A tyrosine set in a loop between aspartates and an arginine marks the binding site on this target, a DUF2442 domain-containing protein from an unclassified Pseudoalteromonas. A 93-residue minibinder meets the site with its second and third helices and the loop joining them. Every structure, gain, loss and tie described here is a computed estimate, not a measurement.

Target sequence: MSELSVKSAEHKIGHILDIEFNDGHHECVDFSKFIFTNGHADYDKYKSISEFLKYEIIDGNLNWDDYRMLFPVDDLYHNKIVKNN

Starting binder: NEFERELEEIIDELVEAENEEEFERVINRKLLRLFERIFKELGLDMRDVKYQQEVREAIRKLKRVFKESEPEELKEEFQEIFEEFLDKIREYQ

The two are predicted to dock like this:
């Protein structure tokens, strides 16, 4: 397995996705802290769950609105999409 | 340096893409992974909105050039886009 990639994602509750990676691992990643606390208007539309769920998986990357919101795959895999305090 | 060498290899693959699907594949499988490593090496958070905006703008410019420019112009135009991108990232350091 050469590159870590997102294989699929399943909505759980709220802004939580169960993300399956190409090595068969799953991570339940909660995007709410990033979306609600990043402080920038660009991501306000994703506070709506219906808008949040319009993601695509493009060649192993989770992608919102043509590269508008992205997360490093390694950060998704390690469940580290927000900074440690 | 190693990132510059890897970037040049990716540029060549982008130039050689036969269609938009192949072009997008190089972006997602190679370019975005290189960006992740560059930000990590520089100690910068790629999730910060200002860096995400720069990544998105660089990708939008690459896709526009791929669709609109003559094949013989692609390499130089891609190089200019990446130089501009890197200059902007350096300004934030």

Each round alters the working design, the best binder so far. Substituted positions belong to the binder, and the partners they touch belong to the target.

Round 1 combines L32W, Q52M and I59M. L32 in helix 2 grazes N61, Y67 and L70. In helix 3, Q52 hydrogen-bonds to Y43 and the L70 backbone, and I59 rests on Y67. The set is expected to hurt badly. W32 reaches N61, L70, F71 and P72, M59 stays on Y67, and M52 makes little contact. The binder's N28 and R33 lose hydrogen bonds to N61, perhaps displaced by the bulky tryptophan.

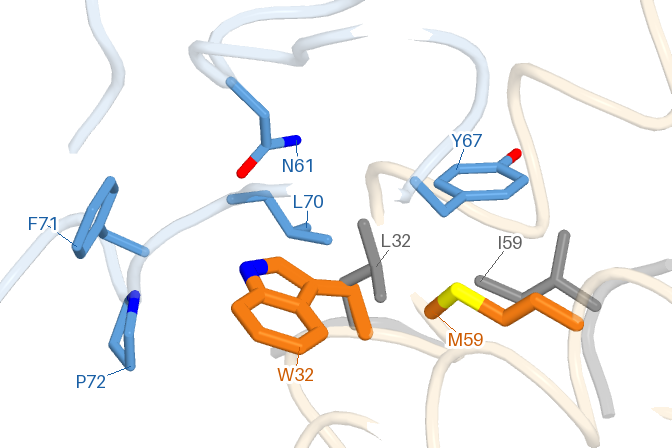
L32W and I59M near target N61, Y67 and L70, with old side chains gray, new ones orange and target residues blue. These views use one predicted model apiece and draw its polar contacts as dashes; the discussion ignores those that don't recur across predictions.

Round 2 tries N28Y in helix 2, where the asparagine lies against I58 and D59 and hydrogen-bonds to N61 and Y67. This alone is expected to hurt severely. No reliable binding pose emerges, suggesting that the ring is too large for this polar niche.

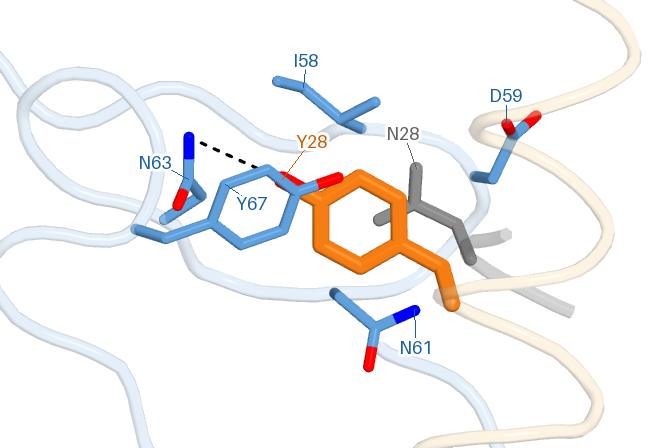
N28Y beside target I58, D59, N61 and Y67.

Round 3 brings N28L, L32T and R47T. N28 and L32 sit as before, while R47, in the connecting loop, lies across F71, P72, I81 and V82 and forms a salt bridge with D75. Heavy harm is expected, and the binder again cannot be placed confidently. Leucine cannot make asparagine's side-chain hydrogen bonds, though any of the substitutions could be responsible.

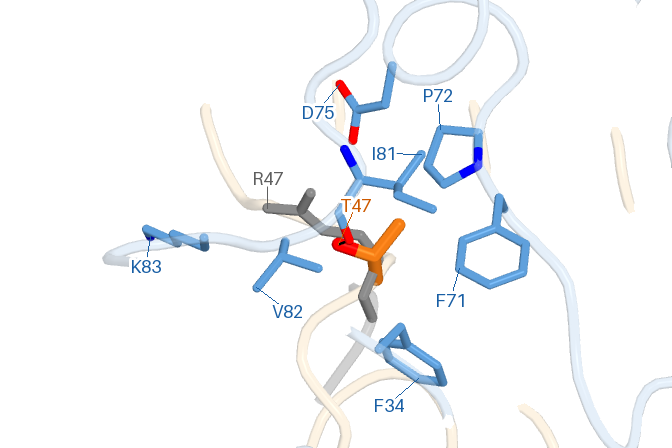
R47T near target F71, P72, D75 and I81.

Round 4 tests E36K, R56M and I59E. E36 in helix 2 touches P72, R56 in helix 3 pairs with D42 and leans on Y67 and R68, and I59 covers Y67. Together they are expected to hurt greatly, leaving the pose uncertain. Losing the D42 salt bridge and pressing a carboxylate against Y67 are both plausible costs.

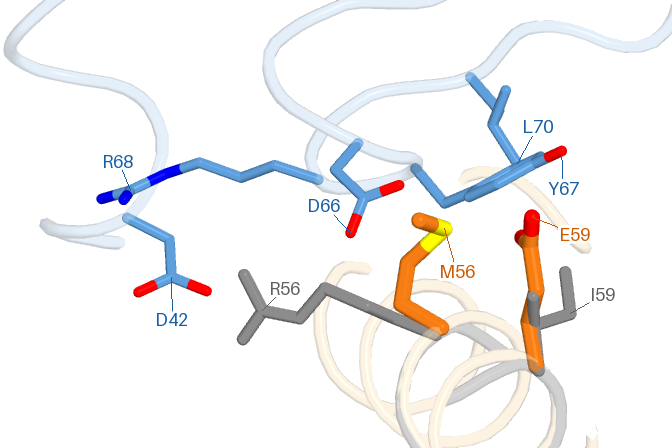
R56M and I59E, overlaid on the earlier pose, near target D42, Y67 and R68.

Round 5 pairs N28Q with V55T. N28 bonds to N61 and Y67, and V55 in helix 3 just brushes L70. The pair is expected to hurt. Q28 preserves the hydrogen bonds, T55 has no stable partner, and the binder's R47 loses its salt bridge to D75. These contacts leave the cause unclear.

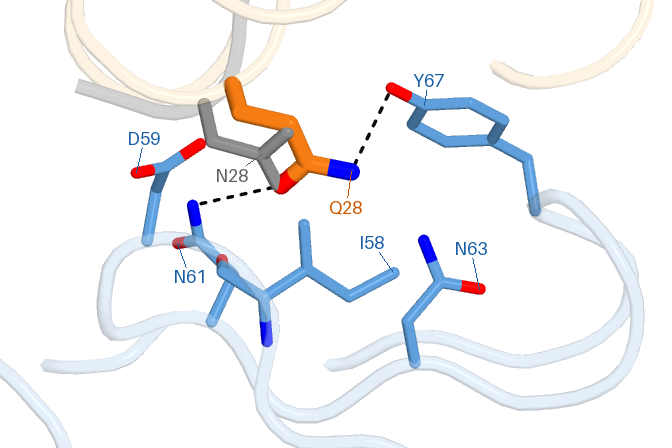
N28Q beside target D59, N61 and Y67.

Round 6 makes R25L, at a helix 2 position touching D59. It is expected to make little difference, so the starting binder remains the working design. Leucine touches D59 too, which suggests that the charge here is dispensable.

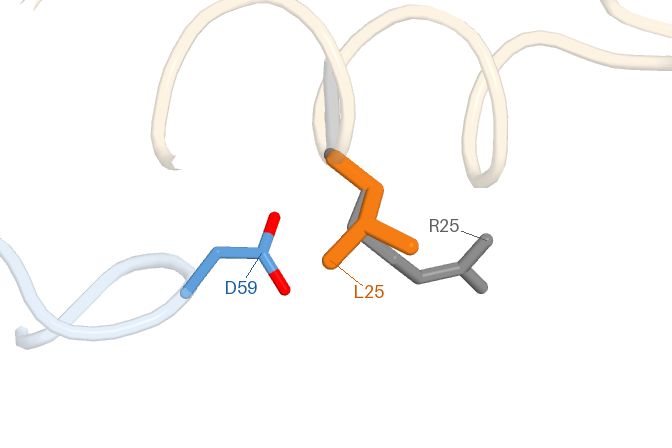
R25L next to target D59.

Round 7 joins E36D and Q52M. E36 touches P72, and Q52 bonds to Y43 and the L70 backbone. The combination is expected to help, and both substitutions enter the working design. D36 stays on P72, close to the like charge of D75, which gains a salt bridge with the binder's K40. M52 now nestles against Y43, M69 and L70, unlike in round 1. That nonpolar fit may contribute, but neither substitution is tested alone.

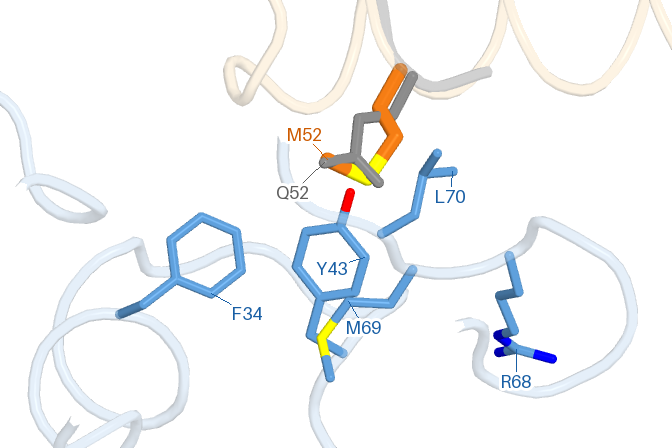
Q52M among target Y43, M69 and L70.

Round 8 introduces R33K and M52N. R33 in helix 2 touches E3 and bonds to the L4 backbone, while M52 lies against Y43, M69 and L70. The expected effect is neutral, and neither is kept. K33 reproduces the arginine's contacts, and N52 trades packing for a hydrogen bond to the L70 backbone. Position 52 apparently has both polar and nonpolar options.

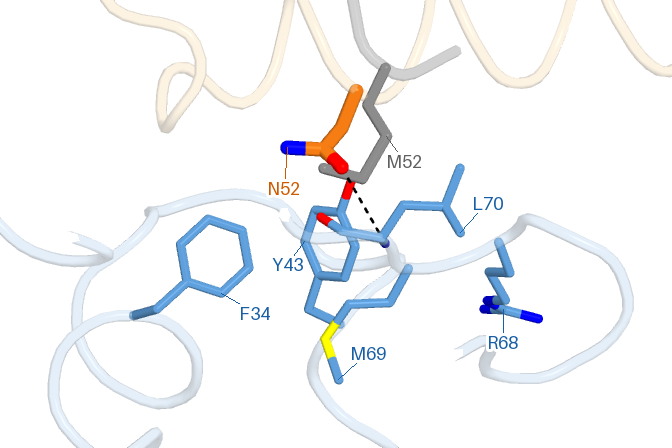
M52N among target Y43, M69 and L70.

Round 9 applies I27F, K40H and R47Q. In helix 2, I27 rests on Y67 and K40 pairs with D74 and D75, while R47 spans F71, P72 and I81 and also pairs with D75. This is expected to hurt substantially. F27 stays on Y67, H40 scarcely reaches D75, and Q47 offers it a neutral hydrogen bond. Withdrawing so much positive charge from the acidic patch may be the cause.

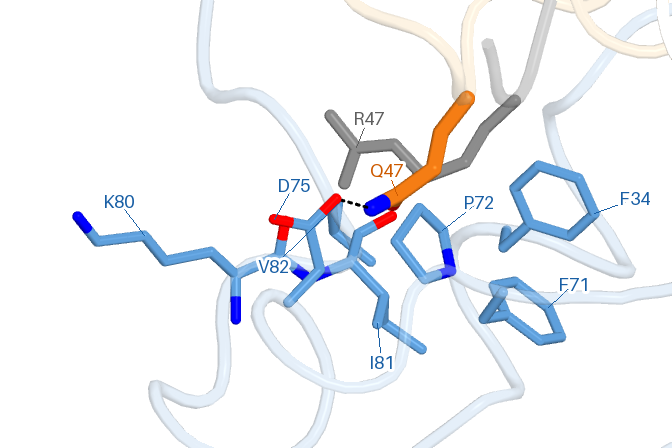
R47Q near target F71, P72, D75 and I81.

Round 10 places R29P in helix 2, where the arginine only skims E3 and D59. The substitution is expected to hurt sharply, and no dependable pose is found. With so little contact to lose, the likely problem is proline disrupting the helix beside the binder's N28.

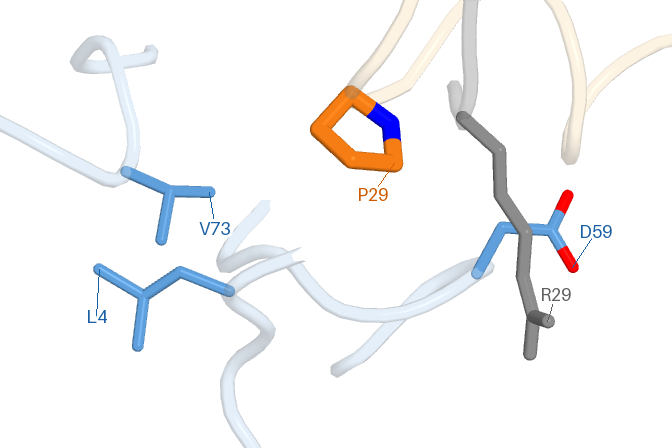
R29P near target L4, D59 and V73.

Round 11 makes V49P at the start of helix 3, where valine touches H40 and Y43. This is expected to help and joins the working design. P49 keeps the same partners, and the binder's R56 gains a hydrogen bond to the D65 backbone. Proline suits a helix's first turn, so it may steady this end of the interface.

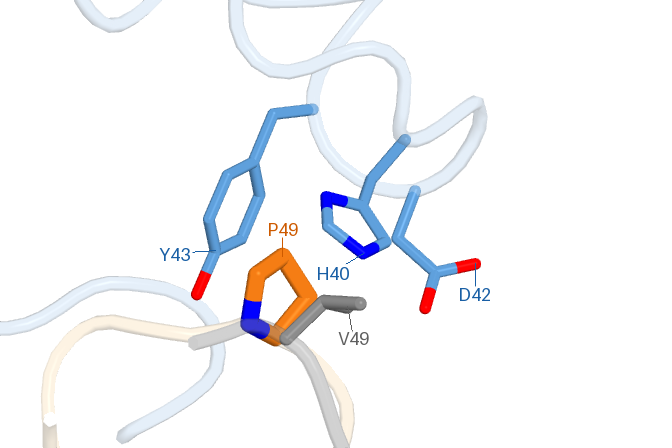
V49P against target H40 and Y43.

Round 12 tries R56L. The arginine now bonds to the backbone of D65 and D66 while lying along Y67 and R68. The swap is expected to hurt considerably. Leucine contacts Y67 and L70 but makes no hydrogen bonds, so nonpolar packing alone seems insufficient.

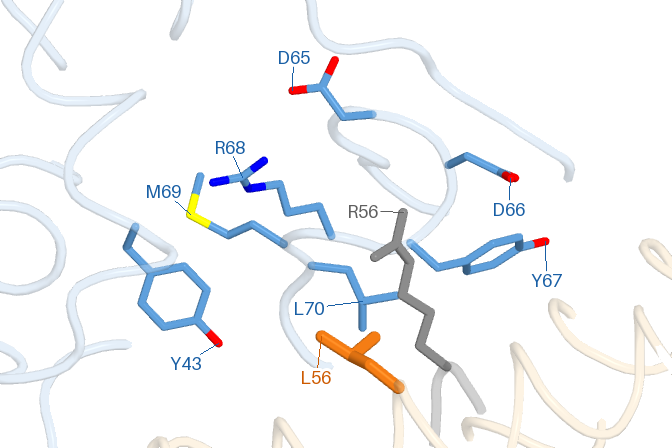
R56L beside target D65, D66, Y67 and L70.

Round 13 replaces the same arginine, with the same partners, through R56D. This too is expected to hurt badly. Aspartate hardly reaches D66, Y67 or R68. Like leucine, it lacks the length and positive charge that this largely acidic surface seems to favor.

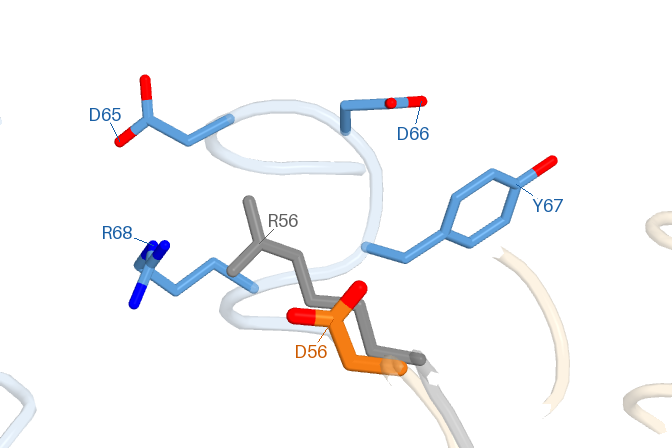
R56D beside target D66, Y67 and R68.

Round 14 combines R29E, R47V and R56K. R29 grazes D59, R47 covers F34, F71, P72 and I81 and pairs with D75, and R56 lines the Y67 loop. The trio is expected to help, and all are carried forward. V47 fits against F34, F71 and I81, K56 forms a salt bridge with D42 while still lying on Y67 and R68, and E29 sits near D59 despite their like charges. Credit cannot be divided, but position 47 evidently can do without a charge here, with the binder's K40 still serving D74 and D75.

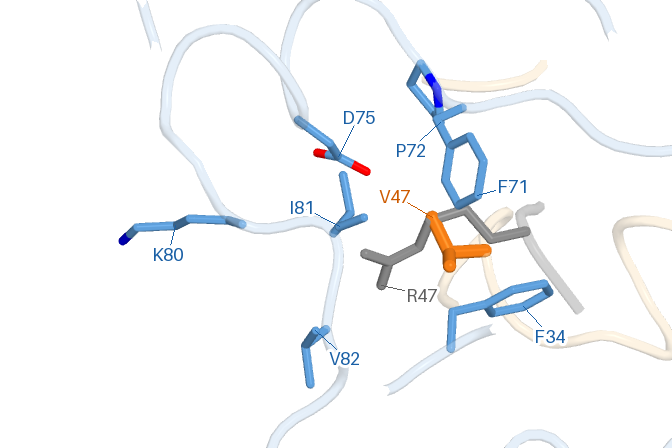
R47V against target F34, F71 and I81.

Round 15 tests I59W and R60Y in helix 3. I59 rests on Y67, and R60 bonds to the backbone of D65 and D66 and pairs with the D66 carboxylate. The pair is expected to hurt greatly. W59 stays on Y67, Y60 retains only hydrogen bonding to D66, and the binder's I27 loses its contact with Y67. Crowding, the lost charge or both could explain this.

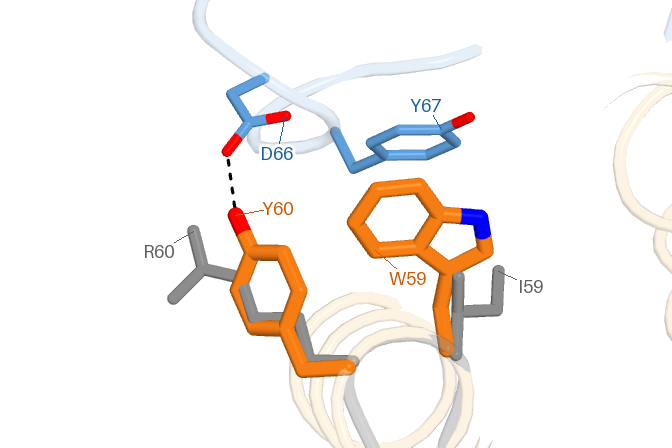
R60Y and I59W near target D66 and Y67, with the old binder overlaid on the new pose.

Round 16 swaps basic residues with R33K and K40R. R33 pairs with E3 and bonds to the L4 backbone, and K40 pairs with D74 and D75. No real change is expected, and the working design stands. K33 keeps the backbone bond and R40 the D75 salt bridge, which apparently suffices.

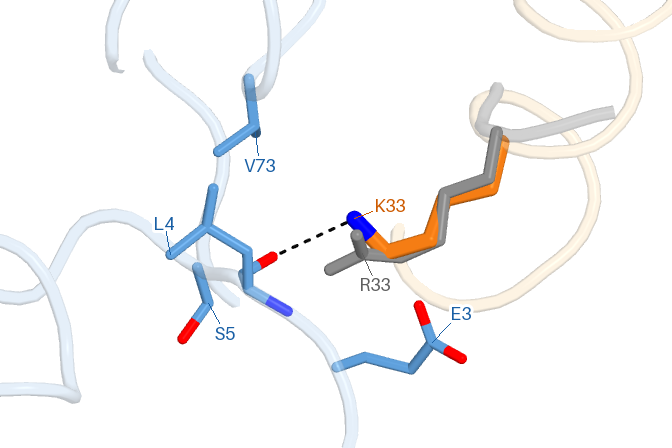
R33K near target E3 and L4.

The best design overall is that of round 14, carrying R29E, E36D, R47V, V49P, Q52M and R56K. It has a confidently modelled interface and is expected to be a large improvement on the start.

Final binder: NEFERELEEIIDELVEAENEEEFERVINEKLLRLFDRIFKELGLDMVDPKYMQEVKEAIRKLKRVFKESEPEELKEEFQEIFEEFLDKIREYQ

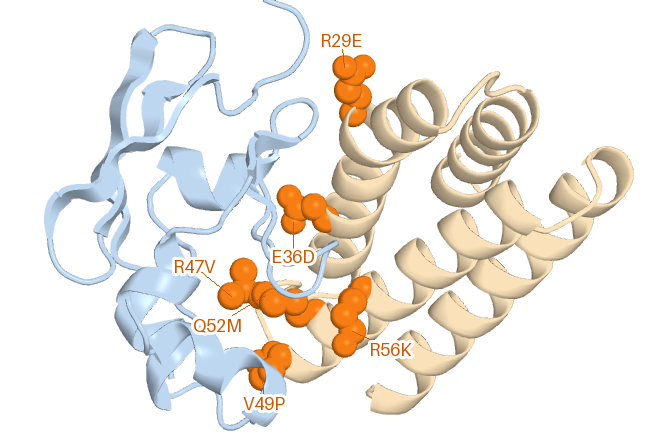
The final complex, with the target pale blue, the binder pale orange and side chains that differ from the start as orange spheres.

The predictions favor a binder that surrounds the target's Y67, with isoleucines at 27 and 59 against the ring and asparagine at 28 bonding to it and to N61. They favor a long, positive side chain at 56, and the best design also sets basic residues at 60 and 63 toward D66, at 40 toward D74 and D75, and at 33 toward E3. The target's nonpolar patch around F34, Y43, L70, F71 and I81 accommodates valine at 47 and methionine at 52, although the evidence for both comes from combined substitutions. Proline is favored at 49, where helix 3 begins.

The predictions argue against tyrosine at 28, proline at 29, and leucine or aspartate at 56. Less directly, they discourage large aromatics at 27, 32, 59 and 60, and removing the positive charge from 40 and 47 together.